# Refining an antibody Fv against a DUF2283 protein

The target is a DUF2283 domain-containing protein from the Microgenomates group, and the binder is an antibody Fv. All structures and binding effects here are computed by a model rather than measured.

Target sequence: MARVKYRYDQEDDVLMVFLGKGKIDDAQQSGNIISHLSAKGELLLLEILNASKFLKETSEVFPKEVKQQALAS

Starting design: VH: EVQLVQSGAEVKKPGASVKVSCKASGFTFTFRRIHWVRQRPGQGLEWIGWIDSEFGFVMFDPKFQGKARITVDASISTAYLELSRLRSDDTAVYYCSRKRLLYWGQGTLVTVSS VL: AVVMTQTPLSLPVTLGQPASISCKSSQSVLDTFGDNWLNWFQQRPGQSPKRLIYLASKRDSGVPDRFSGSGSGTDFTLKISRVEAEDLGVYYCWQGYFRHHTFGQGTKLEIK

Modelled complex:
């Protein structure tokens, strides 16, 4: 079972959510979320812009350590 | 103070490749997004792409896909831009930048001439 | 791709007078939390670009208060309240909201 990995870029305020392994072929953007897809349409990576505000408003599903990294000043 | 220090000017022949470096002075690139920007002589700024410094995930402007490669060596806080199959219109100053283009390197002039 | 259109492309000015530069985005850069992901840059002759404004209206540290940014969505303006000789150069807008970031064409500020 693939483990979900999270990485927060504090300088750009972007959260990367790695959902699967594979070669990224395409990307789609809806608002602050960019979905990166394999050639088969599998979701491999989420890129979340303005992550500090996103996590404040939607964040019950994310680990506390990710929220703390994004919300620390 | 954080600085981005780039490698020196390069002169290349058409068809060659070049690799420009961008080193952070004072700390590592870990958990950072590094951008590359081109400026051809007398022209405006063009965004090339960025790299995530930890996992090496890259985003390019489509005009540079297949032409440019961006890599990082986090152990020495250095990002690289490699351009292949150089043409005369690749002559430009190449900048690295970070923090939504707040911090800029000094630029590296790459000249492609026969 | 999102096109950033600056007007004018060349702006001759008199020292001490105001200047205004427009940047229009082909798609809105206003995000779902109300932030506008538009930056302004200054490039003096022979120098690296310098960021002046981020999030459409916030001045970076050390940027003189004669520079201000405004606008939302697709229409943005950089203003210089009193142009000084050191302001000579080219000004760019840039959007970092869409996955393919784009600059405007630049506006050359020429001091008479």
């Amino acid at each position: 079972m693939a483990r979900v990995k999270y990485r927060y870029d504090q300088e750009d305020d972007v959260l990367m959510v790695f959902l699967g392994k594979g070669k990224i072929d395409d990307a789609q953007q809806s608002g602050n979320i960019i979905s990166h897809l394999s050639a088969k349409g599998e979701l491999l990576l989420l890129e979340i812009l303005n992550a500090s505000k996103f996590l404040k408003e939607t964040s019950e599903v994310f680990p506390k350590e990710v929220k703390q990294q994004a919300l620390a000043s | 103070e954080v600085q981005l220090v780039q490698s020196g000017a390069e002169v290349k022949k058409p068809g060659a490749s070049v690799k420009v470096s961008c080193k952070a002075s004072g700390f590592t690139f870990t958990f950072r997004r590094i951008h590359w920007v081109r400026q051809r002589p007398g022209q405006g700024l063009e965004w090339i792409g960025w790299i995530d410094s930890e996992f090496g995930f890259v985003m390019f402007d489509p005009k540079f896909q297949g032409k440019a490669r961006i890599t990082v060596d986090a152990s020495i806080s250095t990002a690289y831009l490699e351009l292949s199959r150089l043409r005369s219109d690749d002559t430009a100053v190449y900048y690295c930048s970070r923090k939504r283009l707040l911090y800029w390197g000094q630029g590296t002039l790459v000249t492609v001439s026969s | 791709a999102v096109v950033m259109t600056q007007t004018p492309l060349s702006l001759p000015v008199t020292l001490g007078q105001p200047a205004s530069i427009s940047c229009k985005s082909s798609q809105s850069v206003l995000d779902t939390f109300g932030d506008n992901w538009l930056n302004w840059f200054q490039q003096r002759p022979g120098q690296s670009p310098k960021r002046l404004i981020y999030l459409a209206s916030k001045r970076d540290s050390g940027v003189p208060d004669r520079f201000s940014g405004s606008g939302s969505g697709t229409d943005f303006t950089l203003k210089i309240s009193r142009v000084e000789a050191e302001d000579l150069g080219v000004y760019y807008c840039w959007q970092g909201y869409f996955r393919h970031h784009t600059f405007g064409q630049g506006t050359k500020l020429e001091i008479k």

Numbering is sequential along each chain. Binder residues are marked VH or VL, and all others belong to the target.

In the starting design, VH Arg32, Arg33, Arg98 and Arg100 meet an acidic patch formed by Asp9, Glu11, Asp12 and Glu47. VH Phe55 and Phe57 lie on strand residues including Phe18 and Leu45. CDR-L1 reaches from Asn32 and Asn50 to a helix bearing Lys53, Phe54 and Glu57, while CDR-L3 sits by Gln29 and Leu49.

Each candidate is built from and compared with the parent, the best design so far.

## VL F33W and VL Y97V

With VL F33W and Y97V, predicted affinity falls sharply. The tryptophan in CDR-L1 keeps the helix contacts but loses Asn32. In CDR-L3, VL Tyr97 hydrogen-bonds to Gln29, Gly31 and Asn32 and rests on Leu49, whereas valine only grazes Gln29 and Leu49. That larger loss is the likelier cause, and the parent stays.

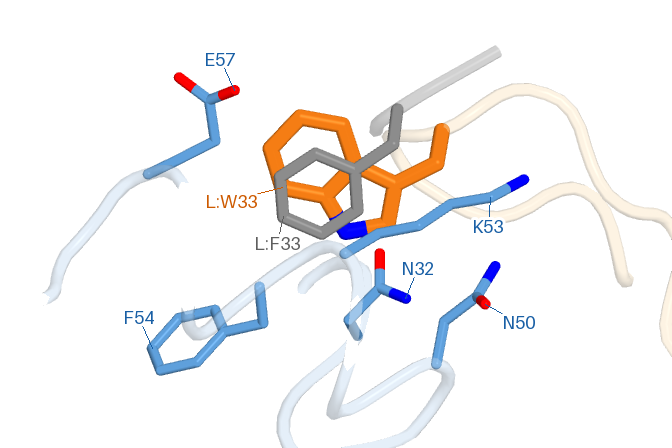
VL F33W, with the old side chain gray, the new one orange, and target Asn32, Asn50, Lys53, Phe54 and Glu57 blue. Each close-up shows one of several predicted models, with close polar atoms joined by dashes; the discussion ignores those that don't recur across predictions.

## VH R32Y and VL Y97Q

The candidate carrying VH R32Y and VL Y97Q ranks worse and is dropped. Tyrosine in CDR-H1 still touches Glu11 but lacks the charge for arginine's salt bridge. Glutamine at VL 97 keeps only the backbone hydrogen bond to Gln29. Either loss could matter.

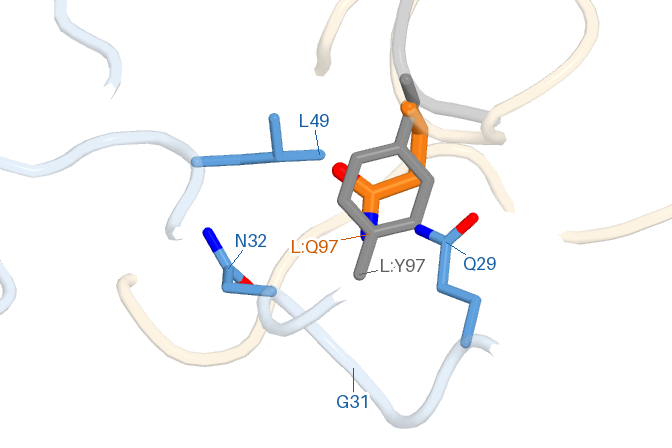
VL Y97Q with target Gln29, Gly31, Asn32 and Leu49.

## VH R32K and VL R99A

Together, VH R32K and VL R99A are predicted to be advantageous. Lysine preserves the positive charge and the Glu11 salt bridge. Alanine in CDR-L3 gives up Ala27 but touches Ile34, and the Gln29 hydrogen bond survives because it uses the binder's backbone.

Elsewhere, VH Asp52 gains Met16 and VH Phe57 gains Leu44, while VH Arg33 loses several contacts. The interface may have settled differently, so neither change can take sole credit. This candidate becomes the parent.

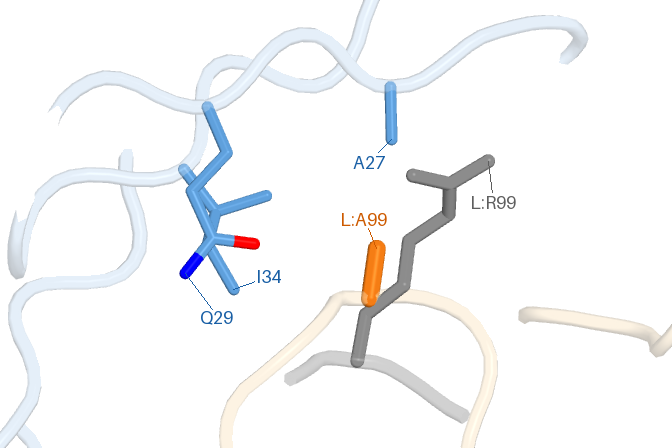
VL R99A with target Ala27, Gln29 and Ile34.

## VL F33Y and VL Y97F

Predicted affinity holds steady with VL F33Y and Y97F, so the parent stays. Tyrosine at VL 33 touches the same residues as phenylalanine. Phenylalanine at VL 97 loses the hydrogen bonds to Gly31 and Asn32 but keeps Gln29 and Leu49, suggesting that the ring matters more than the hydroxyl.

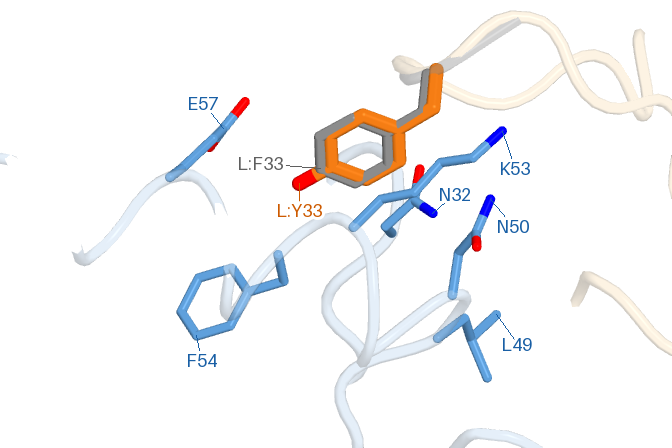
VL F33Y with target Asn32, Asn50, Lys53, Phe54 and Glu57.

## VH D52N and VL F33Y

VH D52N with VL F33Y ranks level with the parent and is not adopted. Asparagine in CDR-H2 is about the size of aspartate and meets Met16 just as it does, so the charge appears dispensable. The VL tyrosine again reproduces the old contacts.

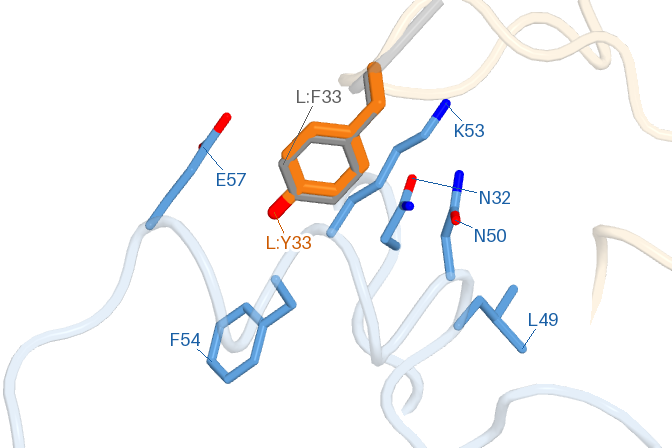
VL F33Y beside target Asn50 and helix residues Lys53, Phe54 and Glu57.

## VH R100E and VL D35G

Combining VH R100E with VL D35G is predicted to be severely damaging. In CDR-H3, glutamate loses arginine's hydrogen bonds to Asp12 and puts one negative charge beside another. In CDR-L1, glycine removes the Lys53 salt bridge and the Asn50 hydrogen bond. Both changes spoil charge complementarity, which probably explains the drop, and neither is kept.

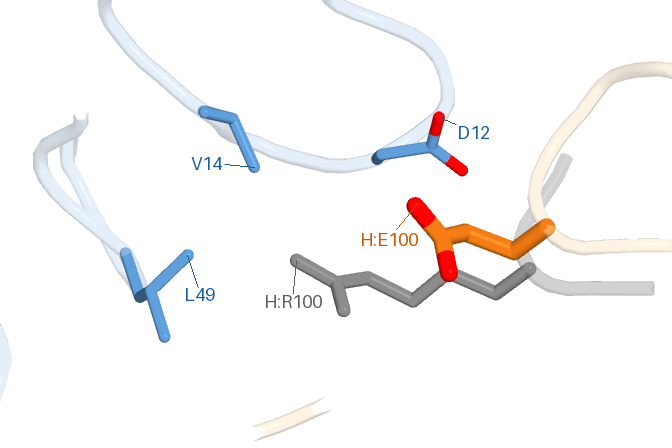
VH R100E with target Asp12, Val14 and Leu49.

## VH D52E and VL F33Y

Predicted affinity rises with VH D52E and VL F33Y. Glutamate, one methylene longer than aspartate, reaches Phe18 as well as Met16. VH Phe31 also spreads onto Tyr8, Asp9 and Met16.

The VL tyrosine adds no contacts and brought no gain in its earlier pairings, so the glutamate's reach is the more plausible explanation, although it is not tested alone. Both changes enter the new parent.

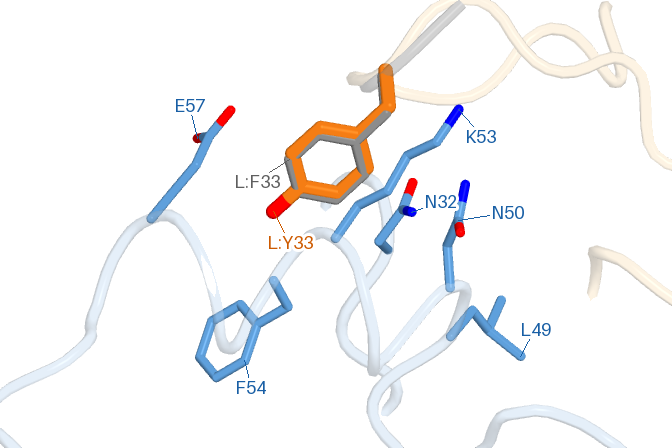
VL F33Y among target Asn32, Leu49, Asn50, Lys53, Phe54 and Glu57.

## VH F31G and VL Y97F

The pair VH F31G and VL Y97F is predicted to be tolerated, without displacing the parent. Glycine strips CDR-H1 of a ring that touches Arg7, Tyr8, Asp9, Met16 and Phe18, leaving faint contact with Asp9. The contacts do not explain why this costs so little. Phenylalanine at VL 97 again holds Leu49.

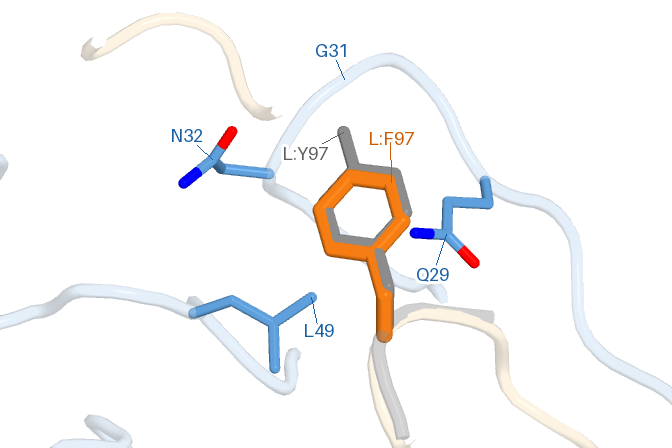
VL Y97F with target Gln29, Gly31, Asn32 and Leu49.

## VL D31Q and VL Y33D

VL D31Q and Y33D together are expected to hurt. Glutamine keeps Asn32 but loses the Asn50 hydrogen bond. Aspartate at VL 33 bonds to Asn50 and touches Lys53, yet no longer covers Asn32, Phe54 or Glu57. Neighboring VL Thr32 and Asp35 also lose hydrogen bonds, suggesting a looser fit across CDR-L1. The parent stays.

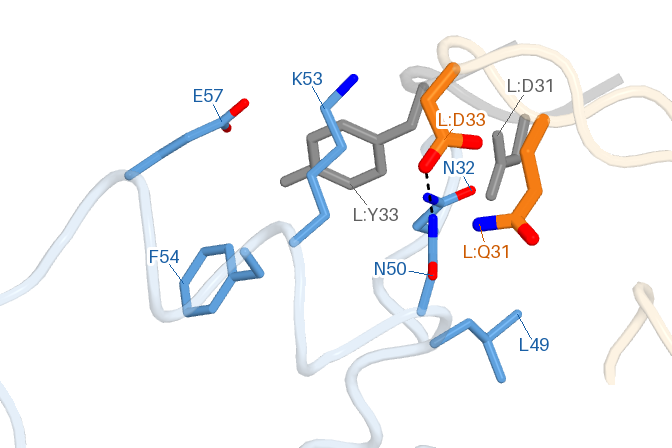
VL Y33D and D31Q with target Asn32, Asn50, Lys53, Phe54 and Glu57.

## VH W50R and VL Y97H

With VH W50R and VL Y97H, the candidate ranks worse and is set aside. Arginine in CDR-H2 trades tryptophan's Met16 contact for a salt bridge to Glu47. The smaller, more polar histidine ring retains only the Gln29 backbone bond, and VH Phe31 loses part of its footprint. A new salt bridge apparently need not repay lost packing.

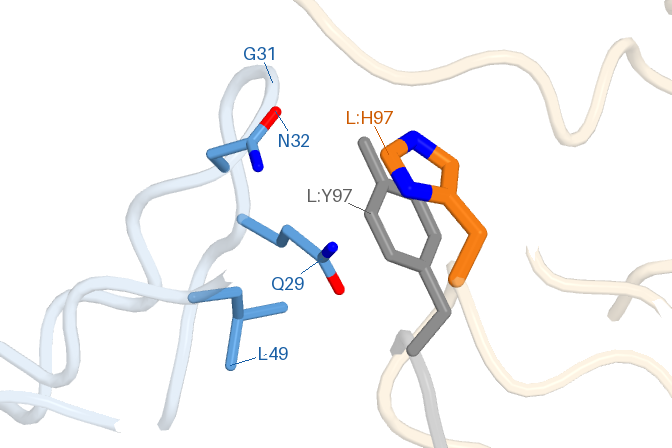
VL Y97H with target Gln29, Gly31, Asn32 and Leu49.

## VH F31G and VH R33Q

VH F31G with R33Q leaves predicted affinity about the same, and the parent stays. Glycine again vacates the strand surface. Glutamine gives up salt bridges to Asp12 and Glu47 but hydrogen-bonds to Glu47 and keeps Met16. VH Lys32 regains a salt bridge to Glu11, which may compensate.

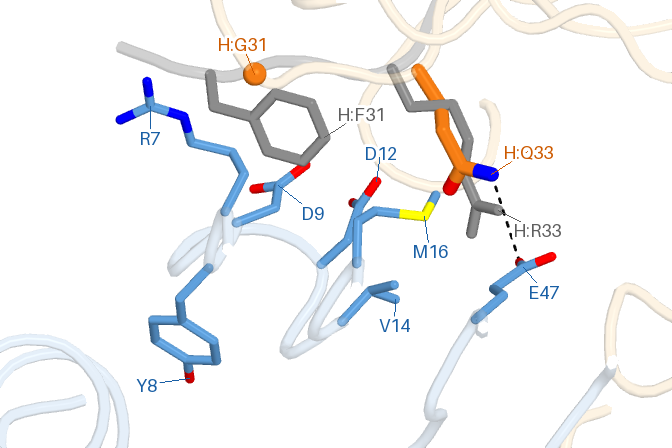
VH R33Q and F31G with target Arg7, Tyr8, Asp9, Asp12, Met16 and Glu47.

## VH F55Y and VL W37Y

The swaps VH F55Y and VL W37Y are predicted to be tolerated but are not carried forward. The CDR-H2 tyrosine keeps Phe18 and loses Lys5. The CDR-L1 tyrosine replaces packing on Asn50 with a hydrogen bond to its backbone. Both sites seem to accept another aromatic.

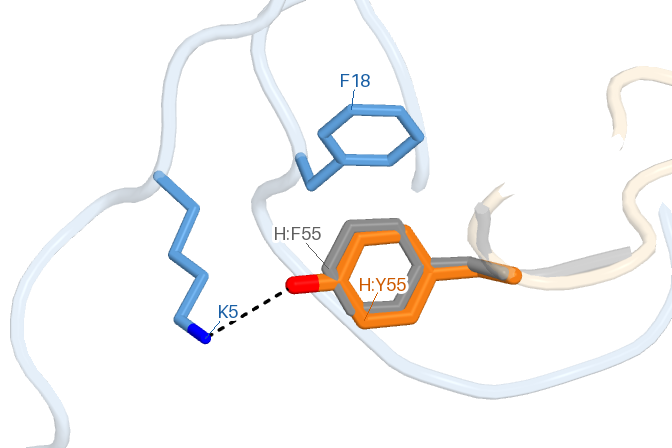
VH F55Y with target Lys5 and Phe18.

## VH F55Y and VL Y97F

Pairing VH F55Y with VL Y97F ranks no better or worse, so the parent stays. This time the VH tyrosine hydrogen-bonds to Lys5, while VL 97 loses its bonds to Gly31 and Asn32. The rings remain on Phe18 and Leu49, which may be what counts.

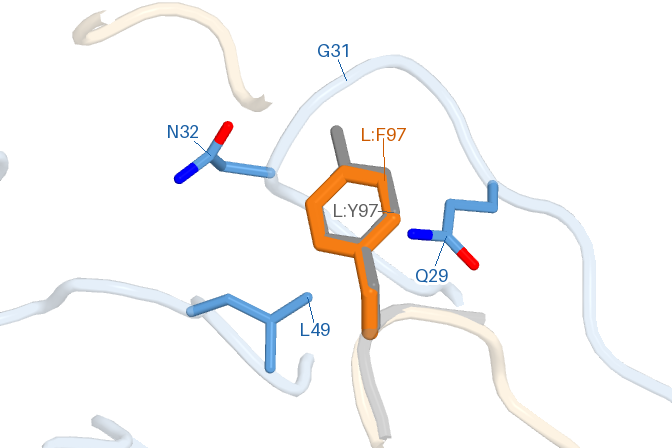
VL Y97F beside target Gln29, Gly31, Asn32 and Leu49.

## VH F31G and VL T32V

Little change in affinity is predicted for VH F31G with VL T32V, and neither is kept. Glycine only brushes Arg7, Tyr8 and Asp9. Valine, shaped like threonine but lacking its hydroxyl, loses the side-chain hydrogen bond to Asn32. It keeps the backbone bond and adds contact with Gly31, perhaps an even trade.

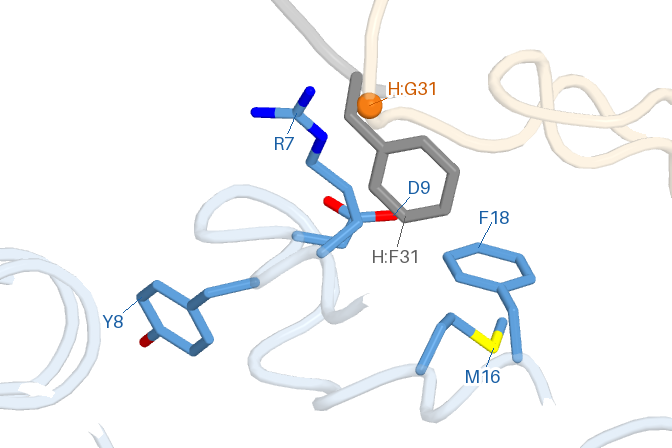
VH F31G with target Arg7, Tyr8, Asp9, Met16 and Phe18.

## VH K99L and VL Y97N

Predicted affinity falls with VH K99L and VL Y97N. Leucine in CDR-H3 touches Asp12 as well as Glu11, but removes a positive charge from beside this acidic loop. Asparagine keeps only the Gln29 backbone bond, like the other polar replacements at VL 97. Either change could be responsible, and the parent stays.

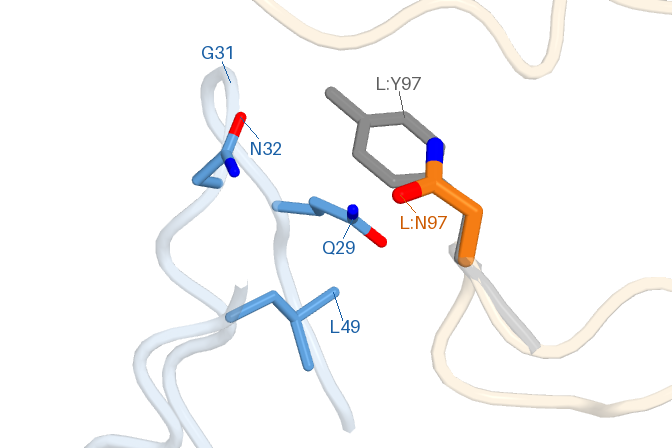
VL Y97N with target Gln29, Gly31, Asn32 and Leu49.

## The resulting design

The best design carries VH R32K, VH D52E, VL F33Y and VL R99A. It ranks better than the start, and its interface is predicted with confidence.

Final sequence: VH: EVQLVQSGAEVKKPGASVKVSCKASGFTFTFKRIHWVRQRPGQGLEWIGWIESEFGFVMFDPKFQGKARITVDASISTAYLELSRLRSDDTAVYYCSRKRLLYWGQGTLVTVSS VL: AVVMTQTPLSLPVTLGQPASISCKSSQSVLDTYGDNWLNWFQQRPGQSPKRLIYLASKRDSGVPDRFSGSGSGTDFTLKISRVEAEDLGVYYCWQGYFAHHTFGQGTKLEIK

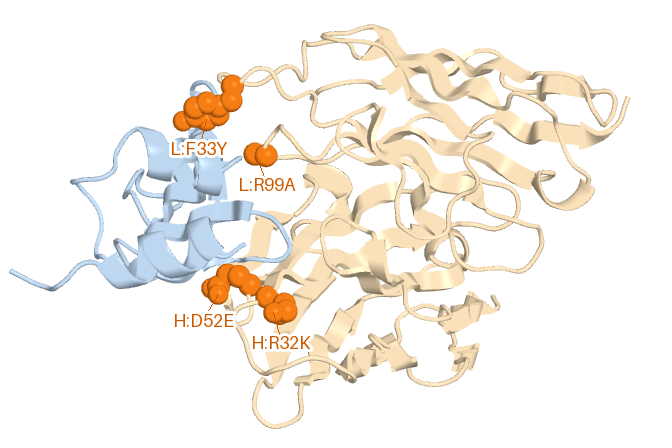
The final complex, with the target pale blue, the binder pale orange and side chains that differ from the start as orange spheres.

## What the target wants from a binder

Because changes come in pairs, preferences at single positions are inferences. The predictions favor basic residues around Glu11 and Asp12, as at VH 32 and VH 98 to 100. They also favor VL Asp31 and Asp35 facing Asn32, Asn50 and Lys53.

For packing, they favor tyrosine or phenylalanine at VL 97 against Leu49, at VL 33 on the helix, and at VH 55 on Phe18. Tryptophan at VH 50 and glutamate's reach at VH 52 appear to suit the surface around Met16, and a small residue fits VL 99 beside Ile34. VH Phe31 seems dispensable despite its broad footprint, and VH 33 accepts glutamine.

The predictions argue against placing an acid beside Asp12, leaving Lys53 without its acidic partner, or trading the six-membered rings at VL 33 and VL 97 for smaller or more polar side chains.